An arginine on a surface loop marks the binding site on 1,4-dihydroxy-2-naphthoyl-CoA hydrolase from Cyanophyceae, where it sits beside a stretch of largely polar β-strands. The binder is an antibody Fv. Every structure and outcome described here is a computational prediction, not a measurement.

Target sequence: MNPTPLRDYQRTVHFADTDAAGVVYFANLLRFCHEAYEDALAQLGVDLRQFFSNSGLIVPITEAQIRFLKPLYCGDRLRVTIDPQRLDTSRFQLTYTLYNEGGDRVAIAQTQHMCLQLPHRQRVPIPDPLPAWLKSAPEEASDRED

Starting Fv: VH: QVQLQESGPGLVAPSQSLSITCTVSGFSLTSYDVNWVRQPPGKGLEWLGMILTYGHTSYNSALKSRLSISKDNSKSQVFLKMNSLHTDDTARYYCARGYRLALDYWGQGTTVTVSS VL: DIVLTQSPASLSASVGETVTITCRASGNVIFVLAWYQQKQGKSPQLLVYYANRLYDGVPSRFSGSGSGTQYSLKINSLQPDDFGSYYCQHDLERMTFGGGTKLEIK

Computed backbone of the complex, before any changes:
């Protein structure tokens, strides 16, 4: 592949992630997706403190969907993959797949993001370095540039 | 270019085993899932199973006891084995690349005939 | 397992018409639904993924829509090359296909 794929996000489920039934509380699965998004940004060289500082450019999430397949328990290892895709000049979409240690899919999620300029919240183009990531997704990436 | 190509036996006797090899190029088996799908003559598509990037397999519930999928990442090959063949296993067998929870590239398929 | 029911099973239409094919899922598949076209004697080709995202190179006269358990593929201004069979597909734990819709020239 011409672009190098990012490493998948991995983490251990902690006691605090679980609910009274002993499984990951459902809302925390979206938090794990956001952790994976933050990890991807960091791998791209984005300074997270600056990126999330509201200091001009903001990238709010405008929509989220998730399907729950299998439970996760305290102590489980999970892996999150991201399929990024550009929607238009100012919007992109991330599709997350969450896997347990055995390789089972445990959840699928999708978030949509919009790039806005403060203070008036007008739409602006997706900022560097994100366009290269959005083009280089394994499913979107091709060998034709090589 | 992304390509998948199936290689199988063509004709197989009932009760025997089927082995089909899918050779892929233009992508890595460590980055993409591969799925097996068959199509009996004049009928629809039937998913058989898949192998995920990390080696996890999943199978059609009705066929699970007869199916085995494996791969060799270094040879870019995925293998389908089906035991205890019946004449109604006659079909065109495809391998296809998993992408965005769909199948974006398909092989041309190989026809397997189980003669009674 | 999710069961996908396509309708109609077959459909006759003329070049230039607009047709809609439906796919009903036995459970909520939220956005995980794809559509394929298969021409006689050929391998299936991906048209739509994530319910409504057009695969690269697919003409814009194709569109997918739907949510929950009800999904549709719409083909505007049919061309001669559009006749063939169409399948919906879902994947999460196990993959499933709909029974297919055969689109024939009237």

Numbering is sequential along each chain. Binder residues are labelled VH or VL, and unlabelled residues belong to the target. Initially, the loop arginine, Arg105, forms salt bridges with VH Asp33 and VL Asp91. Each mutant is made from, and compared with, the best design so far, called the incumbent.

## VL Y49I/E93D

The framework residue VL Tyr49 lies against Gln85 and hydrogen-bonds to it, while VL Glu93 in CDR-L3 only grazes Lys70. With both replaced, the modelled interface deteriorates sharply, and no reliable binding pose emerges. Isoleucine cannot form the tyrosine's hydrogen bond, which may contribute.

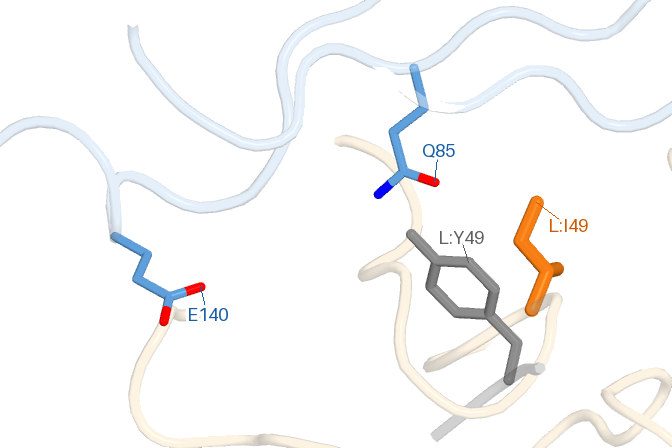
VL Y49I is shown with Gln85 and Glu140, with the old side chain gray, the new one orange and target residues blue. The close-ups each come from a single predicted structure, whose polar contacts are dashed; the text counts only contacts that most of the models share.

## VH Y32M and VL F31Q/Y50F

VH Tyr32 hydrogen-bonds to the backbone of Pro138 and Glu139. VL Phe31 covers Gln65, Ile108, Ala109 and Gln110, and VL Tyr50 rests on Thr95 while hydrogen-bonding to Asp83. The modelled interface deteriorates severely, again without a dependable pose. Both hydroxyls and a broad aromatic surface disappear together, so the cause cannot be narrowed down.

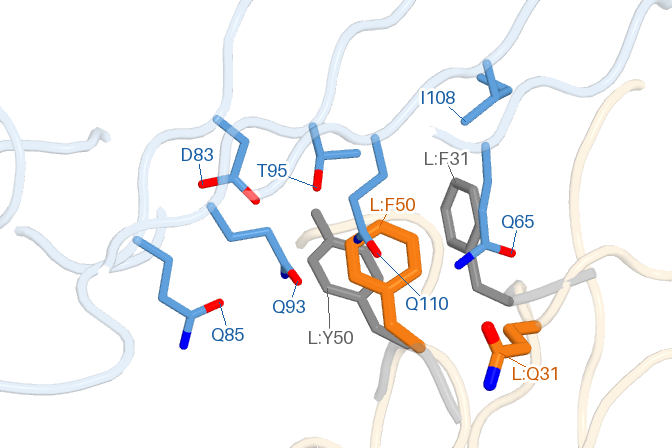
VL Y50F and F31Q, with the mutant overlaid on the earlier pose, appear near Gln65, Asp83, Thr95 and Ile108.

## VH R97N/L101K

In CDR-H3, VH Arg97 brushes Glu139 and VH Leu101 leans on Ile108. The modelled interface improves greatly, and this mutant becomes the incumbent.

VH Asn97 makes no lasting contact. VH Lys101 keeps the Ile108 contact and adds a hydrogen bond to Thr97, despite lying near the like-charged Arg105. The pose shifts, bringing hydrogen bonds from VH Arg100 to the Pro84 backbone, VL Arg53 to Gln93, and the VL Asp91 backbone to Arg105, while the VH Asp33 salt bridge is lost. Lysine plausibly suits this spot because its aliphatic stem meets nonpolar surface and its amine reaches a hydroxyl, although either substitution could drive the gain.

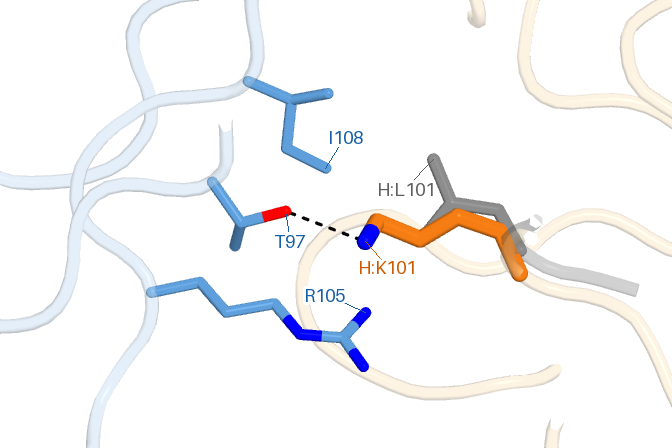
VH L101K is shown with Thr97, Arg105 and Ile108.

## VH Y32Q and VL R53K

VH Tyr32 now has no stable contact, and VL Arg53 in CDR-L2 hydrogen-bonds to Gln93. Here the modelled interface deteriorates markedly. VH Gln32 stays unengaged, and the shorter VL Lys53 only skims Gln85 and Leu87. As the pose moves, VL Phe31 leaves Ile108 and Ala109, a loss that may matter alongside the missing hydrogen bond.

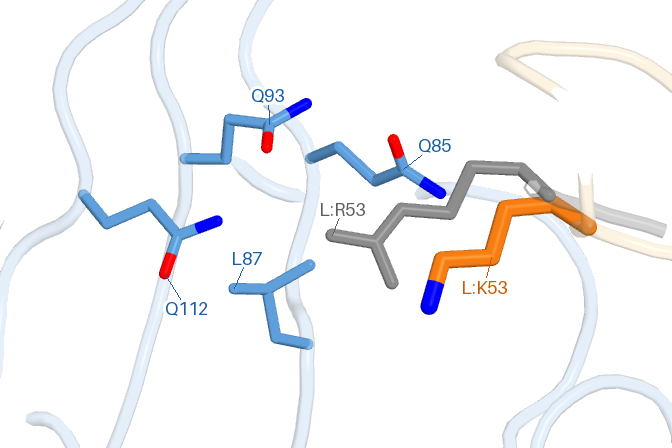
VL R53K is shown among Gln85, Leu87 and Gln93.

## VH K101R and VL Y50E/Y55W

VH Lys101 contacts Thr97 and Ile108, VL Tyr50 contacts Asp83 and Thr95, and VL Tyr55 makes slight contact with Arg144. The modelled interface deteriorates so far that no credible pose remains. A glutamate at VL position 50 would put negative charge near Asp83, making repulsion one possible cause.

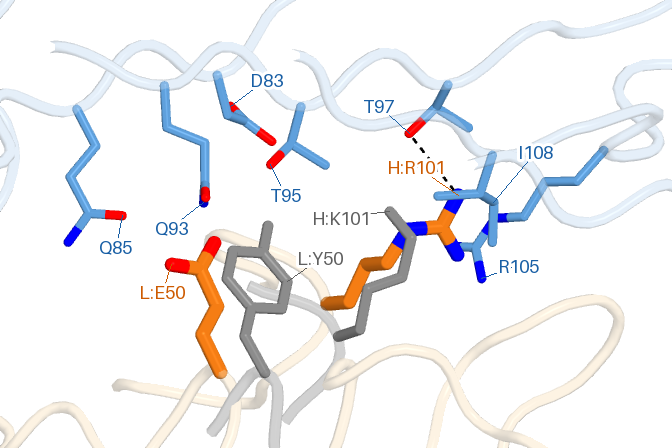
VH K101R and VL Y50E are shown near Asp83, Thr95, Thr97 and Arg105.

## VH Y99G and VL Y49S/L54F

VH Tyr99 sits against Pro138, VL Tyr49 hydrogen-bonds to Gln85, and VL Leu54 has no regular partner. The modelled interface deteriorates. VH Gly99 gives up the proline contact, and VL Ser49 no longer engages Gln85. In the shifted pose, VL Phe54 meets Arg144 and VH picks up the target's N-terminus, but these peripheral gains apparently fail to offset the losses.

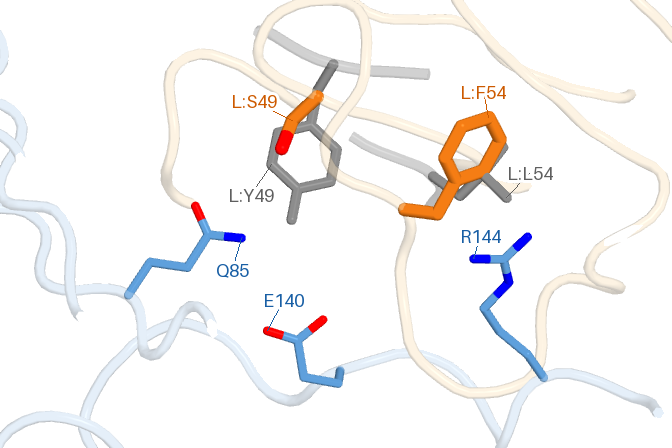
VL L54F and Y49S are shown with Gln85, Glu140 and Arg144.

## VH Y99W and VL Y49S/D56E

This mutant also replaces the tyrosines facing Pro138 and Gln85, together with VL Asp56, which lies near the like-charged Asp143. Again the modelled interface deteriorates. The pose moves, and VH Trp99 retains Pro138, but VL Glu56 now abuts another acid, Glu139. VL Ser49 still misses Gln85, suggesting that serine is too short for the tyrosine's role.

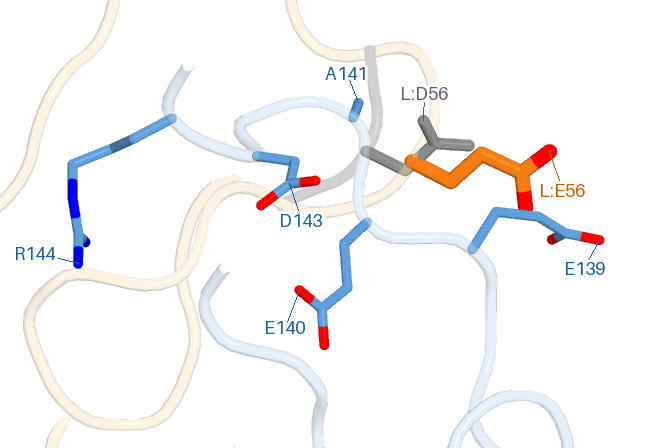
VL D56E is shown beside Glu139, Glu140 and Asp143.

## VL V29T/R53K

VL Val29 in CDR-L1 makes no persistent contact, whereas VL Arg53 bonds to Gln93. A large deterioration of the modelled interface follows. VL Thr29 scarcely reaches Arg67, and VL Lys53 loses the Gln93 bond. The pose shifts, separating VH Lys101 from Ile108 and VL Phe31 from Thr95 and placing VL Asp56 near Glu140. This wider rearrangement may explain the decline.

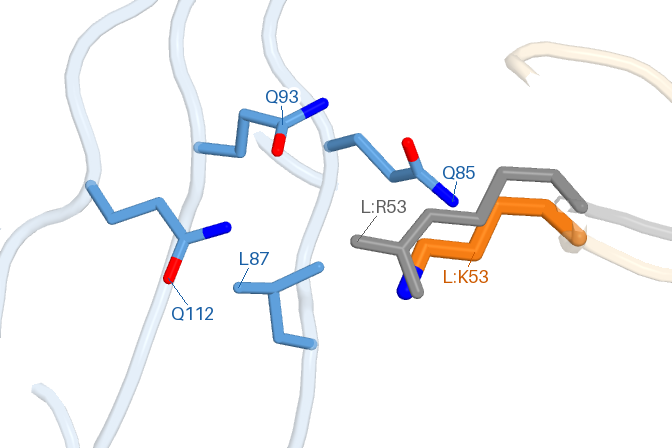
VL R53K is drawn with Gln85, Leu87, Gln93 and Gln112.

## VH Y54F/Y99F

VH Tyr54 in CDR-H2 lies along Arg79, and VH Tyr99 lies against Pro138. Removing both hydroxyls improves the modelled interface, giving a new incumbent.

VH Phe54 now contacts the target's Tyr99 as well as Arg79, and VH Phe99 keeps Pro138. VH His56 gains a hydrogen bond to the Glu101 backbone, and VL Glu93 trades a salt bridge with Lys70 for contact with Leu69. Neither hydroxyl had a hydrogen bond to the target, so the plain rings probably supply the packing with less polar surface to bury.

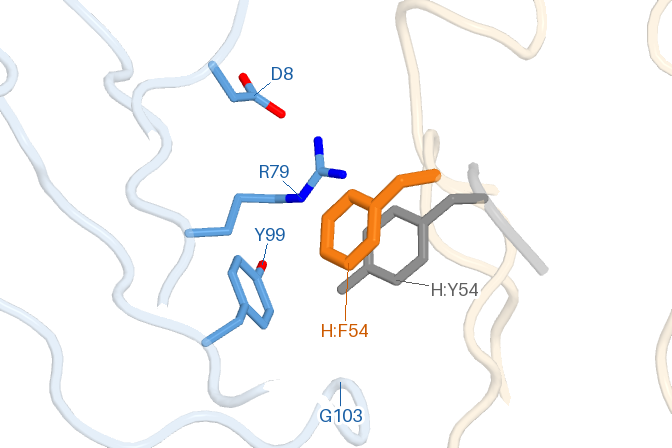
VH Y54F is shown with the target's Asp8, Arg79 and Tyr99.

## VH F54Y/K101L and VL R53F

Two reversions affect VH Phe54, on Arg79 and the target's Tyr99, and VH Lys101, on Thr97 and Ile108. The third substitution replaces VL Arg53, the partner of Gln93. The modelled interface deteriorates steeply. VL Phe53 spreads over Gln85, Leu87 and Gln93, but the hydrogen bonds to Gln93, Thr97, Thr95 and the Glu101 backbone vanish, as does CDR-H2 packing with the target's Tyr99. The added nonpolar contact seems a poor exchange.

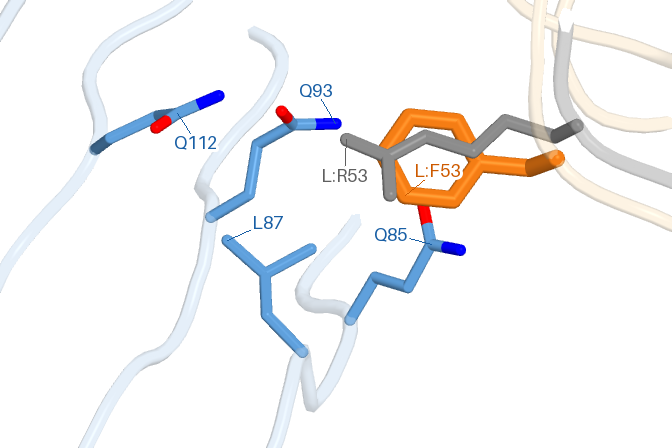
VL R53F is shown with Gln85, Leu87 and Gln93.

## VL L92Y/E93Q

VL Leu92 touches Arg67 and bonds to Arg105 through its backbone, while VL Glu93 rests on Leu69. The modelled interface deteriorates considerably. The pose shifts, with VL Tyr92 keeping the leucine's interactions and adding Leu69 and Ile108, and VL Gln93 bonding to the Arg105 backbone. These contacts do not account for the result.

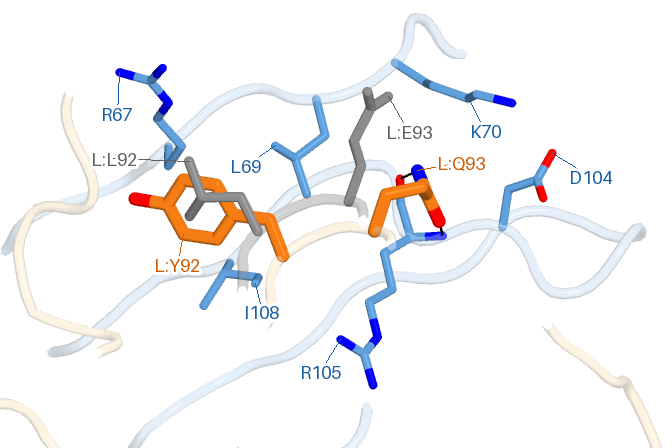
VL L92Y/E93Q is shown near Arg67, Leu69, Arg105 and Ile108.

## VH N97H and VL L33F/R53K

Neither VH Asn97 nor VL Leu33 has a stable target contact, and VL Arg53 bonds to Gln93. The modelled interface improves, and all three substitutions pass into the incumbent.

VH His97 and VL Phe33 remain off the target, and VL Lys53 just brushes Leu87. However, VL Ile30 and VL Val32 close onto Ile108, VH Lys101 moves from Ile108 to Arg105, and VL Tyr50 releases Asp83. The larger residues may reshape the loops from behind. The Gln93 bond is evidently dispensable here, so R53K alone is an uncertain explanation for the earlier declines.

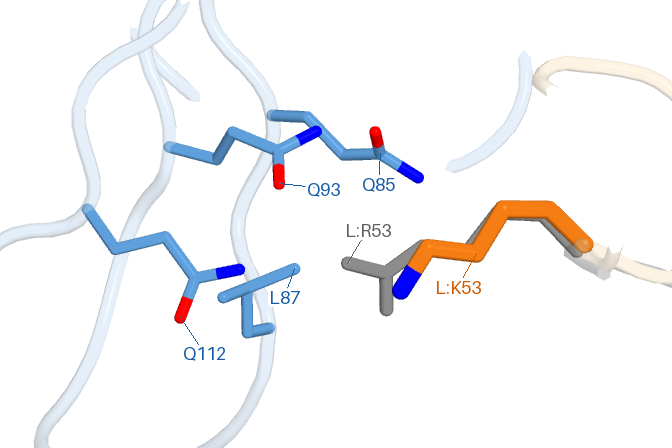
VL R53K appears alongside Gln85, Leu87 and Gln93.

## VH F54M and VL D91S

VH Phe54 spans Arg79 and the target's Tyr99, and VL Asp91 holds Arg105 by a salt bridge and a backbone hydrogen bond. The modelled interface deteriorates. VH Met54 retains only Arg79, and VL Ser91 substitutes a neutral hydrogen bond for the charge pair. Either loss could be responsible.

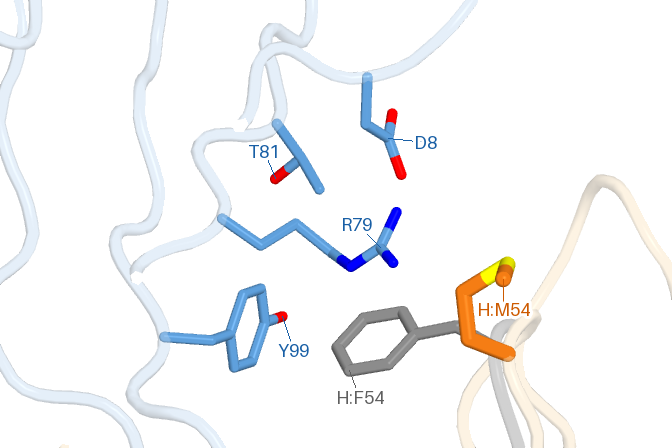
VH F54M is shown with the target's Arg79, Thr81 and Tyr99.

## VL I30V/D91L

VL Ile30 contacts Arg67 and Ile108, and VL Asp91 pairs with Arg105. With these substitutions, the modelled interface deteriorates sharply. The smaller VL Val30 loses Ile108. VL Leu91 merely lies against Arg105, and the backbone bonds from VL positions 91 and 92 to that arginine disappear. The ordering of aspartate, serine and leucine fits a preference for a polar, ideally acidic, partner, although both mutants carry a second substitution.

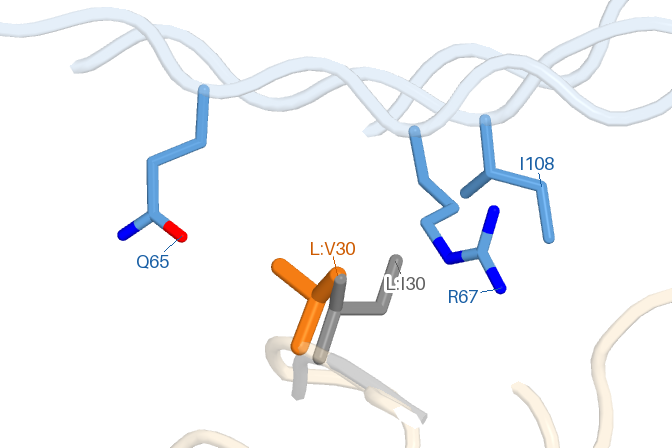
VL I30V is shown with Gln65, Arg67 and Ile108.

## VH K101R and VL Y49S/Y50F

VH Lys101 bonds to Thr97 beside Arg105, while VL Tyr49 and VL Tyr50 hydrogen-bond to Gln85 and Thr95, respectively. The result is a strong deterioration of the modelled interface. VH Arg101 keeps the Thr97 bond, but VL Ser49 hardly reaches Gln85 and VL Phe50 moves from Thr95 to Gln85. The VH Arg100 salt bridge with Asp83 also breaks, and VL Ile30 and VL Val32 leave Ile108. Unlike the hydroxyls removed earlier from VH, these had target partners, which may explain the contrast.

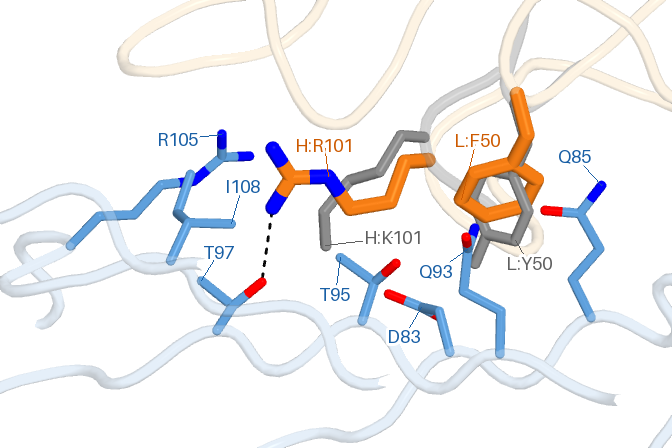
VH K101R and VL Y50F, with the old binder overlaid on the new pose, appear near Asp83, Gln85, Thr95 and Thr97.

## VH L52I/F99L/R100E

VH Leu52 touches the target's Tyr99, and VH Phe99 touches Pro138. VH Arg100 lies along Asp83 and Gln85, forming a salt bridge with the aspartate and a hydrogen bond to the Pro84 backbone. The modelled interface deteriorates drastically, leaving no trustworthy pose. Charge reversal opposite Asp83 is the likeliest cause, though it is not tested alone.

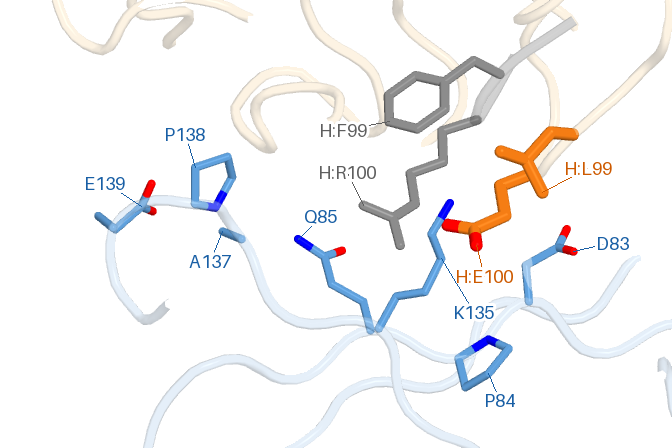
VH R100E and F99L are shown with Asp83, Pro84, Gln85 and Pro138.

## Best design and target preferences

The best design carries VH Y54F/R97H/Y99F/L101K and VL L33F/R53K. Its modelled interface is confidently predicted and greatly improved over the start.

Final Fv: VH: QVQLQESGPGLVAPSQSLSITCTVSGFSLTSYDVNWVRQPPGKGLEWLGMILTFGHTSYNSALKSRLSISKDNSKSQVFLKMNSLHTDDTARYYCAHGFRKALDYWGQGTTVTVSS VL: DIVLTQSPASLSASVGETVTITCRASGNVIFVFAWYQQKQGKSPQLLVYYANKLYDGVPSRFSGSGSGTQYSLKINSLQPDDFGSYYCQHDLERMTFGGGTKLEIK

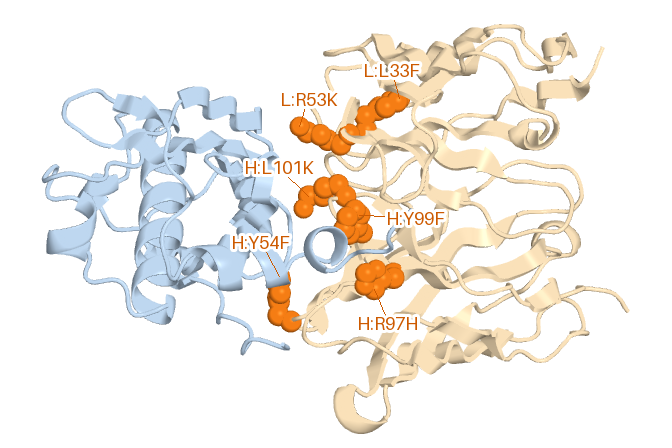
The final complex is shown with the target pale blue, the binder pale orange and side chains that differ from the start as orange spheres.

Because every mutant combines substitutions, the preferences of individual positions are inferred. The predictions favor complementary charges at two anchors: aspartate at VL 91 for Arg105, and arginine at VH 100 for Asp83. Between them, they favor long hydrogen-bonding side chains, with lysine at VH 101 for Thr97 and tyrosines at VL 49 and 50 for Gln85 and Thr95.

Nonpolar packing completes the modelled interface. VL Ile30, Phe31 and Val32 gather around Ile108, and VL Leu92 meets Arg67 and Leu69. Phenylalanine is favored at VH 54, against Arg79 and the target's Tyr99, and at VH 99, against Pro138.

The predictions argue against placing acids near Asp83, neutralizing the partner of Arg105, shrinking the residues around Ile108, or removing hydroxyls that bond to the target. Extra contacts alone do not ensure a better modelled interface, and positions that never touch the target directly may still help to shape it.